# Mutating a nanobody against a Devosiaceae transcriptional regulator

The target, a transcriptional regulator from Devosiaceae: MTPDFTPPELDQLLHQPTRTRIVAYLAARQEASFSELKRVLQLSDGNLKSHLQKLENAAYLQSHQLGGDGRPQSIYRLSKKGHAALVDYVKQLQVLMPTADLASEQHLSRPLAPKPTN

The starting nanobody, numbered sequentially along the chain like the target: QVQLQESGGGLVQAGGSLRLSCAASGQTGSIDAMGWFRQAPGKEREFVALISLGIGRTYYADSVQGRFTISRDNAETTVYLQMNSLKPEDTAVYYCAAFTWDSWGSSSEYPYWGQGTQVTVSS

Computed backbone of the complex, before any changes:
Amino acid sequence: MTPDFTPPELDQLLHQPTRTRIVAYLAARQEASFSELKRVLQLSDGNLKSHLQKLENAAYLQSHQLGGDGRPQSIYRLSKKGHAALVDYVKQLQVLMPTADLASEQHLSRPLAPKPTN
Amino acid sequence: QVQLQESGGGLVQAGGSLRLSCAASGQTGSIDAMGWFRQAPGKEREFVALISLGIGRTYYADSVQGRFTISRDNAETTVYLQMNSLKPEDTAVYYCAAFTWDSWGSSSEYPYWGQGTQVTVSS
Repeated sequence: MTPDFTPPELDQLLHQPTRTRIVAYLAARQEASFSELKRVLQLSDGNLKSHLQKLENAAYLQSHQLGGDGRPQSIYRLSKKGHAALVDYVKQLQVLMPTADLASEQHLSRPLAPKPTN
Repeated sequence: QVQLQESGGGLVQAGGSLRLSCAASGQTGSIDAMGWFRQAPGKEREFVALISLGIGRTYYADSVQGRFTISRDNAETTVYLQMNSLKPEDTAVYYCAAFTWDSWGSSSEYPYWGQGTQVTVSS
């Protein structure tokens, strides 16, 4: 038993609902365009662009601009660094969960078969 | 150390169809996506279509959406561009391109390009 517990520092880039959703979506889908992310997350262009810029500046994302007439379209992918950061962020959140509550929930999900009596 | 070879260009009347092919050879295992760009005289090279080789996802320029279809042959690193309902505005040299995610960034540069194939759509 470790009586000294220091809560872990959470990744400030990922501890923001929109950026968490962007990174989680890319982890699940492997890649997505700006238009797809905008549609799925229901964001304005400026808001989405701002969050993508922050993630890209930290090298959590990689992008490729497709170019073309009028409206350039970018494709985004989670970098190796970004994927590792997401995994670590989830682990940090798991450390914050009370262990006793998890054990209680596990008891609640047990089959209905009665426990043997002493 | 990737070579790209286009084929299938030519002259076609408006409303017609063409199918372009691009075969990749060499160290193709590192290619993450392949696609098509085009350049008309006096214009900048513009994006047409792209396919991600890993997951098979496709992307199209607005000007070709619904008319062009990009596809791939999984057994060989070859991509195709089926061009239907062609218009005179589609007249251009069509270039095959390939890239890796390591070469991506804010730059629009692709590491590998083909020589180009001429597509001419007459009125």

All structures and binding effects here were computed, and none was measured.

1. With A33R+F99L, predicted affinity improved. In CDR1, A33 had made no steady contact, whereas R33 formed a salt bridge with target E31 and lay against target H64. In CDR3, L99 kept the H64 contact of F99. Binder W104 picked up target Q62 and R77, while binder W101 left Q62 and S63, and binder S52 lost its hydrogen bond to E31. The new charge pair may explain the gain, but neither mutation was tried alone. This mutant became the template.

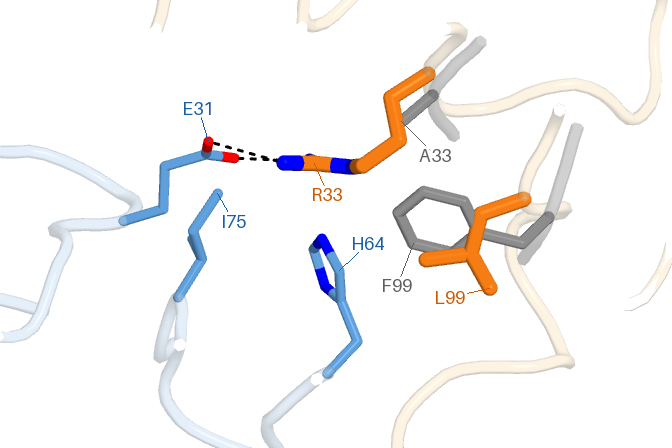
A33R+F99L beside target E31, H64 and I75, with old side chains in gray, new ones in orange and target residues in blue. Here and below, any dashes link polar atoms that lie close in one sampled model; the text follows the consensus of the predictions, so the two can differ.

2. R57G appeared highly detrimental to predicted binding. In CDR2, R57 had made a salt bridge with target E36 and a hydrogen bond to the backbone of target E31, despite lying near the like-charged target R29. Glycine has no side chain to do either, and the mutant could not be placed reliably on the target.

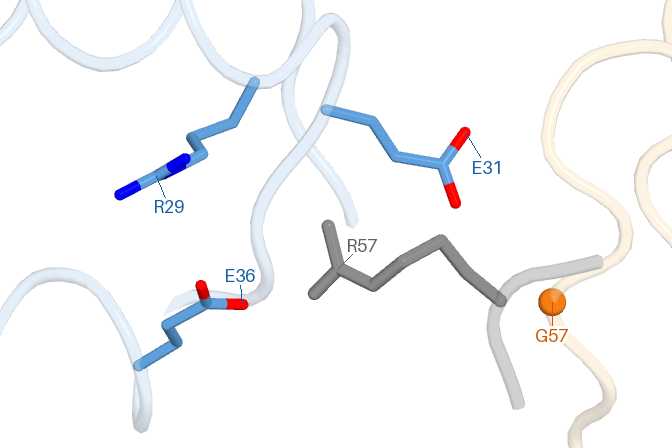
R57G with target R29, E31 and E36.

3. Predicted affinity for Y59L was severely compromised. Y59, also in CDR2, had hydrogen-bonded to target E31 and rested against target I75. Leucine lacks both the hydroxyl and the ring, and no dependable complex emerged to show which mattered more.

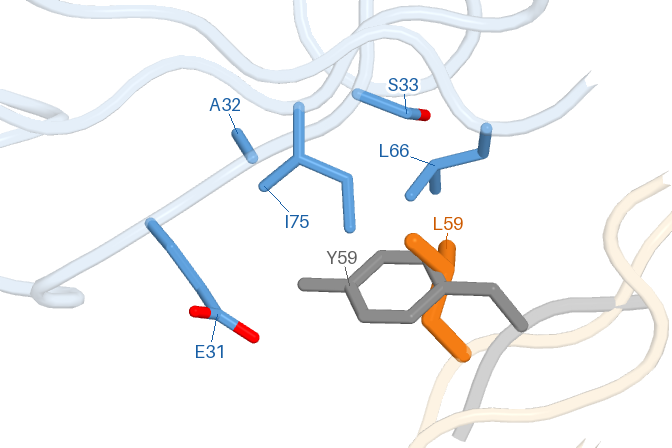
Y59L with target E31, A32, S33, L66 and I75.

4. Modelled binding improved after Y110F. This CDR3 ring stayed against target H64 but gave up its hydrogen bond to it, and binder R33 formed one to H64 instead. Framework F37 lost contact with target L66. The hydroxyl seemed dispensable, perhaps because the arginine could satisfy the histidine. Y110F joined the template.

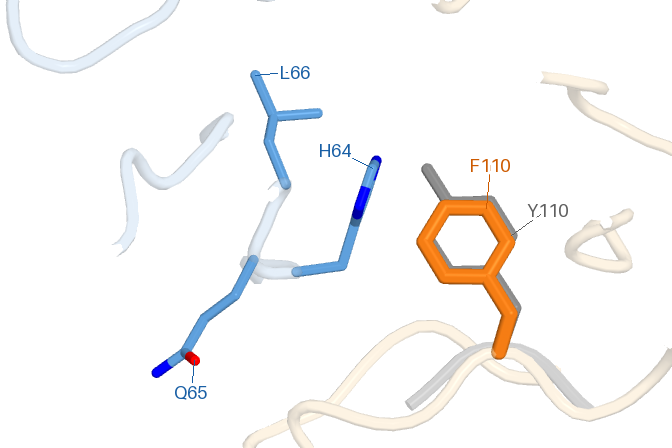
Y110F with target H64, Q65 and L66.

5. By the model's reckoning, L50R+R57F was a far weaker binder than the template. L50 in CDR2 had only grazed target H64, L66 and I75, and arginine brought a charge to that largely nonpolar patch. Phenylalanine at 57 could not keep the salt bridge to target E36. The binding mode became uncertain, and given R57G, the loss of that arginine may have been enough.

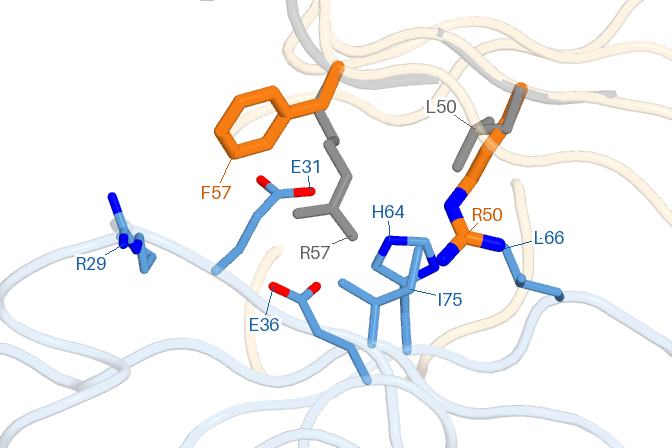
L50R+R57F laid onto the earlier design's pose, with target R29, E31, E36, H64, L66 and I75.

6. In simulations, S52Y+I55L bound much less favorably than the template. Both positions lie in CDR2, where S52 had brushed target E31 and I55 had leaned on it. A bulky tyrosine may have crowded this spot, or leucine may have fitted it less well, but without a trustworthy pose the cause stayed open.

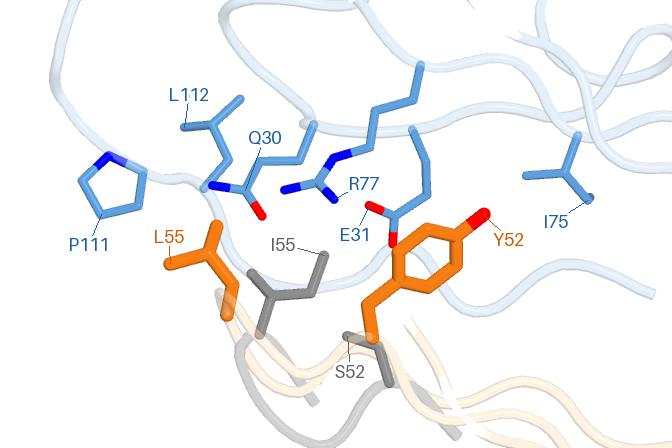
S52Y+I55L with target Q30, E31, I75, R77, P111 and L112.

7. With S52N+F110A, predicted affinity worsened sharply. Asparagine enlarged a side chain that had only skimmed target E31, and alanine removed the ring that had covered target H64. The mutant found no reliable placement, and either change could have been responsible.

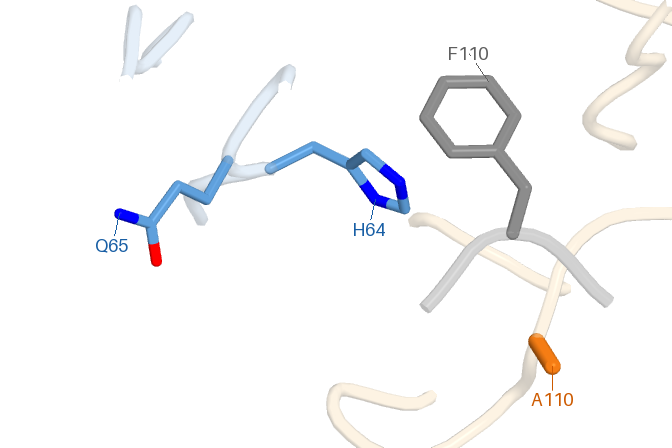
F110A with target H64 and Q65.

8. Y59A+F110S appeared very damaging to computed binding. It stripped an aromatic side chain from each of two loops: the CDR2 tyrosine that had met target E31 and I75, and the CDR3 phenylalanine against target H64. Such small replacements probably could not span either gap, and the model offered no convincing complex.

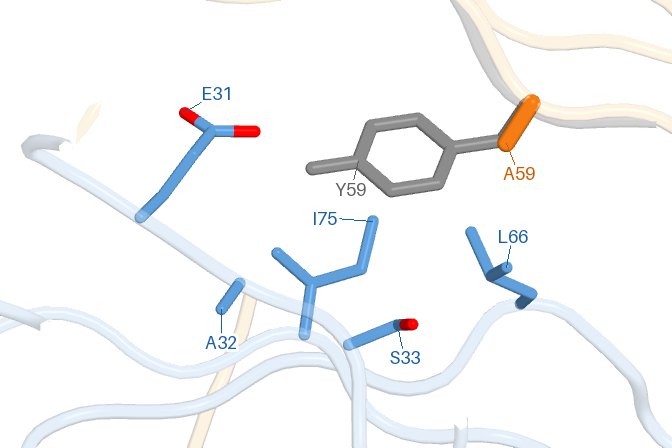
Y59A, with the mutant laid onto the earlier design's pose, beside target E31, A32, S33, L66 and I75.

9. For R57P+G105R, expected affinity was badly compromised. Proline removed the salt bridge to target E36. G105 in CDR3 had made a main-chain hydrogen bond with the backbone of target S63, a close approach that may leave little room for arginine. The pose was too uncertain to separate these effects.

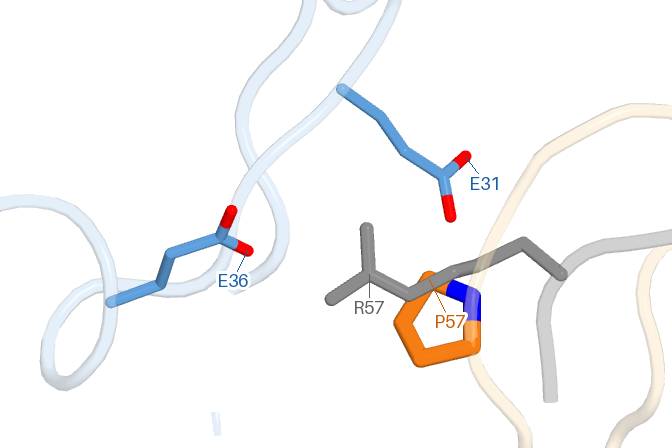
R57P with target E31 and E36.

10. Predicted binding deteriorated greatly after W101E+W104H. In CDR3, W104 had spread across target Q62, S63, H64, I75, Y76 and R77, all strand residues, and the backbone of W101 had hydrogen-bonded to R77. Neither replacement held a steady contact. Binder S52 regained its hydrogen bond to target E31, but binder R33 and R57 came near the like charges of target R77 and R29, respectively. Losing the broad indole surface at 104 was a plausible cause, though it was not isolated.

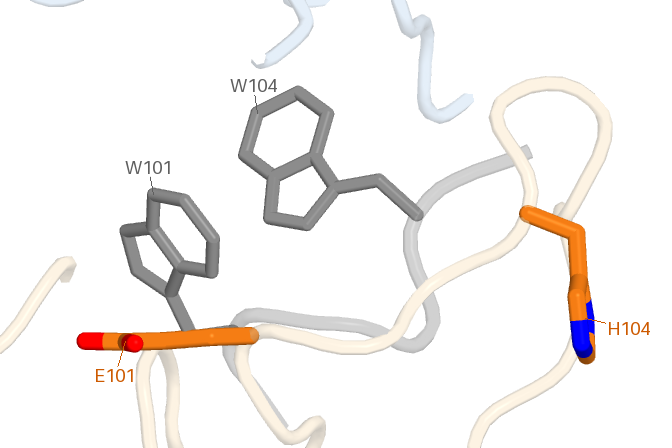
W101E+W104H, with the old binder laid onto the new pose and no target residue close enough to draw.

11. The model rated Y59F a much weaker binder than the template. Phenylalanine kept the ring that had lain against target I75 and lacked only the hydroxyl that had bonded to target E31, yet no credible pose remained. Unlike the hydroxyl at binder position 110, this one seemed important.

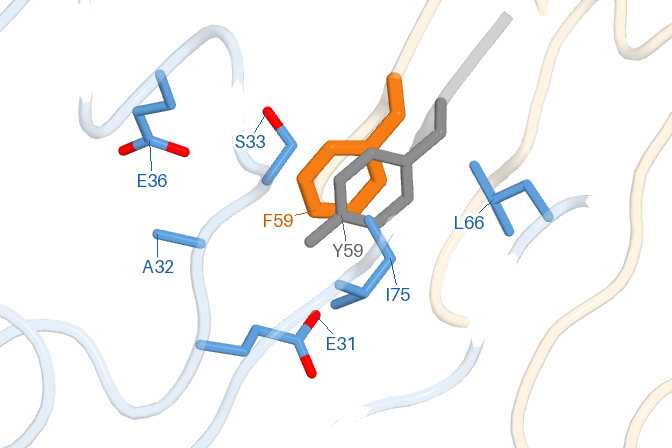
Y59F with target E31, A32, S33, E36, L66 and I75.

12. In the simulated complex, W101P bound far less favorably than the template. Proline kept the backbone hydrogen bond to target R77, and binder S108 gained one to target H64. However, binder R33 lost both its hydrogen bond and its packing with H64 and came near R77, while binder R57 approached target R29. The rigid proline may have reshaped CDR3 and so disturbed its neighbors.

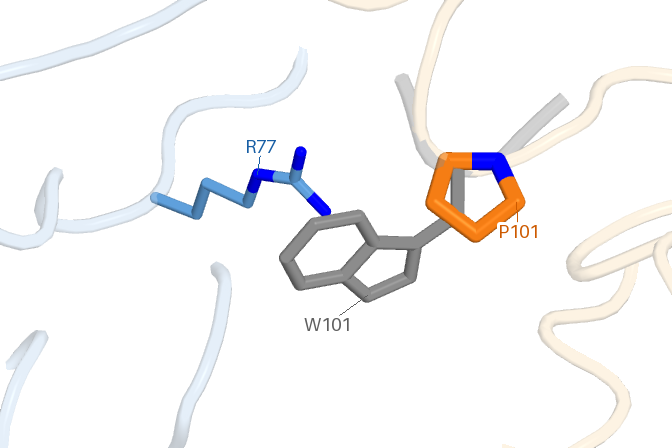
W101P with target R77.

13. With W101E+S107G, predicted affinity improved. E101 kept the backbone hydrogen bond to target R77 and added a salt bridge to it. S107 had made no steady contact, but the backbone of G107 hydrogen-bonded to target S63 and Q65. Binder S108 also formed main-chain bonds with both and settled against target H64. Glycine's flexibility may have let CDR3 lie along the target strand. W101E had fared poorly alongside W104H, so context evidently mattered, and neither mutation could be credited alone. Both entered the template.

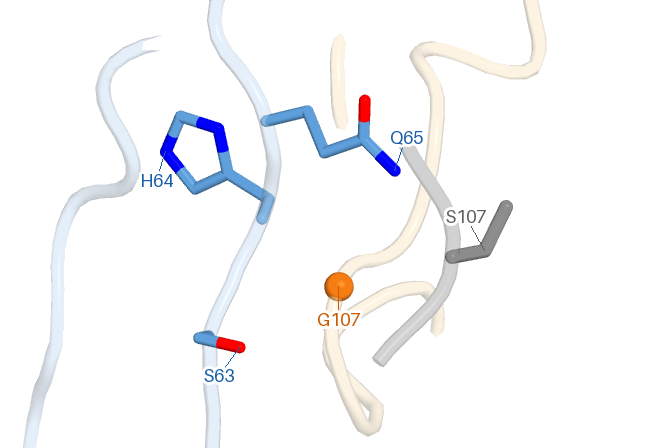
S107G, with the old binder laid onto the new pose, beside target S63, H64 and Q65.

14. D32S+F110N appeared strongly detrimental to modelled binding. D32 in CDR1 had made only glancing contact with target R77, F110 had covered target H64, and neither new residue engaged steadily. Binder E101 lost its backbone bond to R77 and binder G107 its bonds to target S63. New contacts from binder S52 to target E31 and binder W104 to target Y76 did not compensate. The ring at 110 may have helped seat CDR3, although the lost charge at 32 could also have counted.

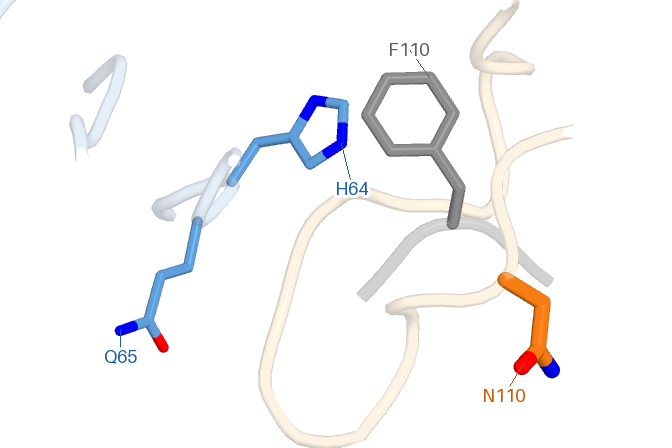
F110N with target H64 and Q65.

15. Predicted affinity for S52N alone was heavily compromised. Asparagine made a hydrogen bond to target E31, which serine had scarcely reached, but binder I55 lost its contact with E31 and binder G107 its bond to target Q65. The larger side chain may have displaced its neighbors, though these small changes did not fully explain so large a drop.

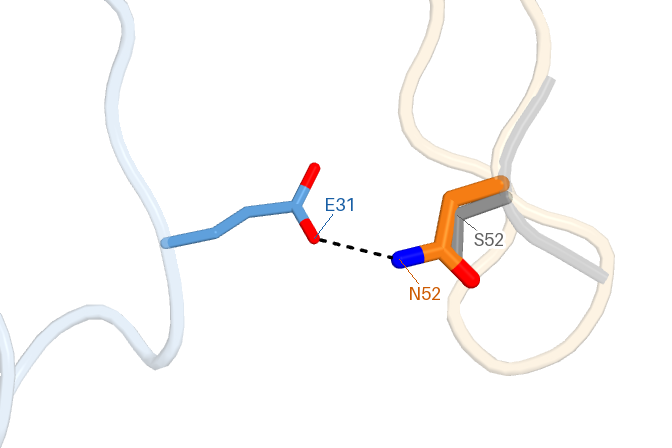
S52N with target E31.

16. Computed binding deteriorated markedly after G105N+F110L. N105 hydrogen-bonded to target Q62 in place of glycine's main-chain bond with target S63, and L110 did not hold target H64. As with D32S+F110N, binder W104 gained target Y76, while binder E101 lost its backbone bond to target R77 and binder G107 its bonds to S63. The shared pattern pointed to the missing phenylalanine without clearing G105N.

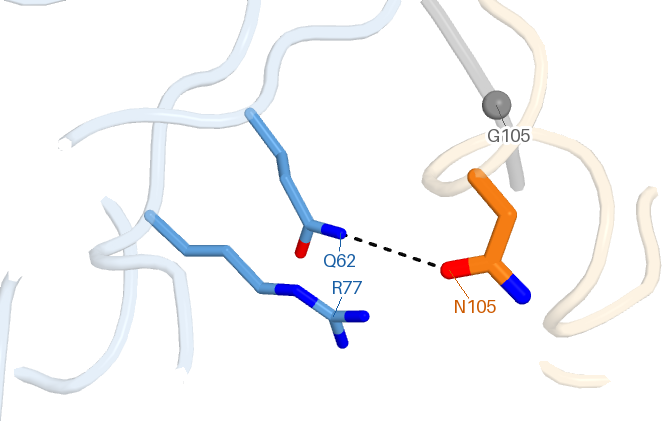
G105N, with the old binder laid onto the new pose, beside target Q62 and R77.

17. By the model's estimate, Y59M was a weaker binder than the template. Methionine kept the contact with target I75 but lost the hydrogen bond to target E31, which no replacement tried here could supply. The penalty was smaller than for leucine or phenylalanine on earlier templates, perhaps because of its flexible side chain or the added CDR3 contacts.

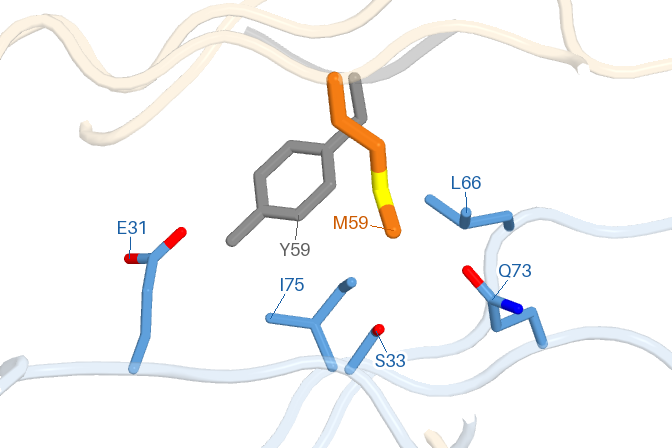
Y59M with target E31, S33, L66, Q73 and I75.

The best design was mutant 13, carrying A33R+F99L+W101E+S107G+Y110F. It was predicted to bind far better than the starting nanobody, with a confidently modelled interface.

Its sequence: QVQLQESGGGLVQAGGSLRLSCAASGQTGSIDRMGWFRQAPGKEREFVALISLGIGRTYYADSVQGRFTISRDNAETTVYLQMNSLKPEDTAVYYCAALTEDSWGSGSEFPYWGQGTQVTVSS

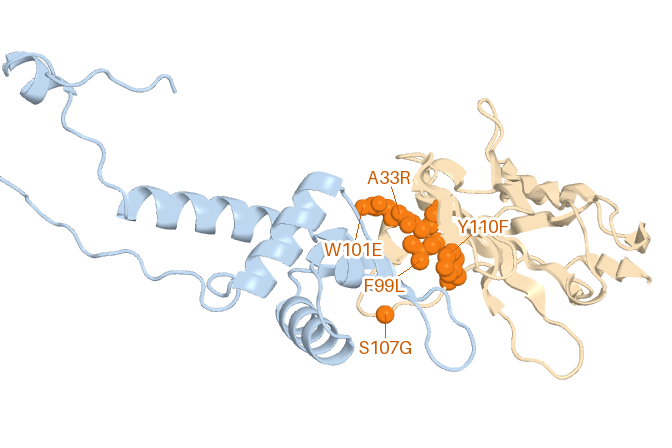
The final complex, with the target in pale blue, the binder in pale orange and side chains that differ from the start as orange spheres.

For the acidic part of this target, the predictions favored arginines at binder positions 33 and 57, paired with target E31 and E36, and a tyrosine at 59 to bond with E31 and cover I75. Along the target strands, they favored binder W104 across Q62 to H64, I75 and R77, a glutamate at 101 facing R77, and a phenylalanine at 110 against H64 together with L99. Glycines at binder 105 and 107 accompanied the main-chain bonding that, with S108, held target S63 and Q65. Binder I55 rested on target Q30 and E31, and framework F37 and F47 on target L66.

The predictions argued against replacing binder R57 or Y59, enlarging S52 or putting proline at 101. Mutants that lost the ring at 110, the tryptophan at 104 or the glycine at 105 also fared badly, although each carried a second mutation.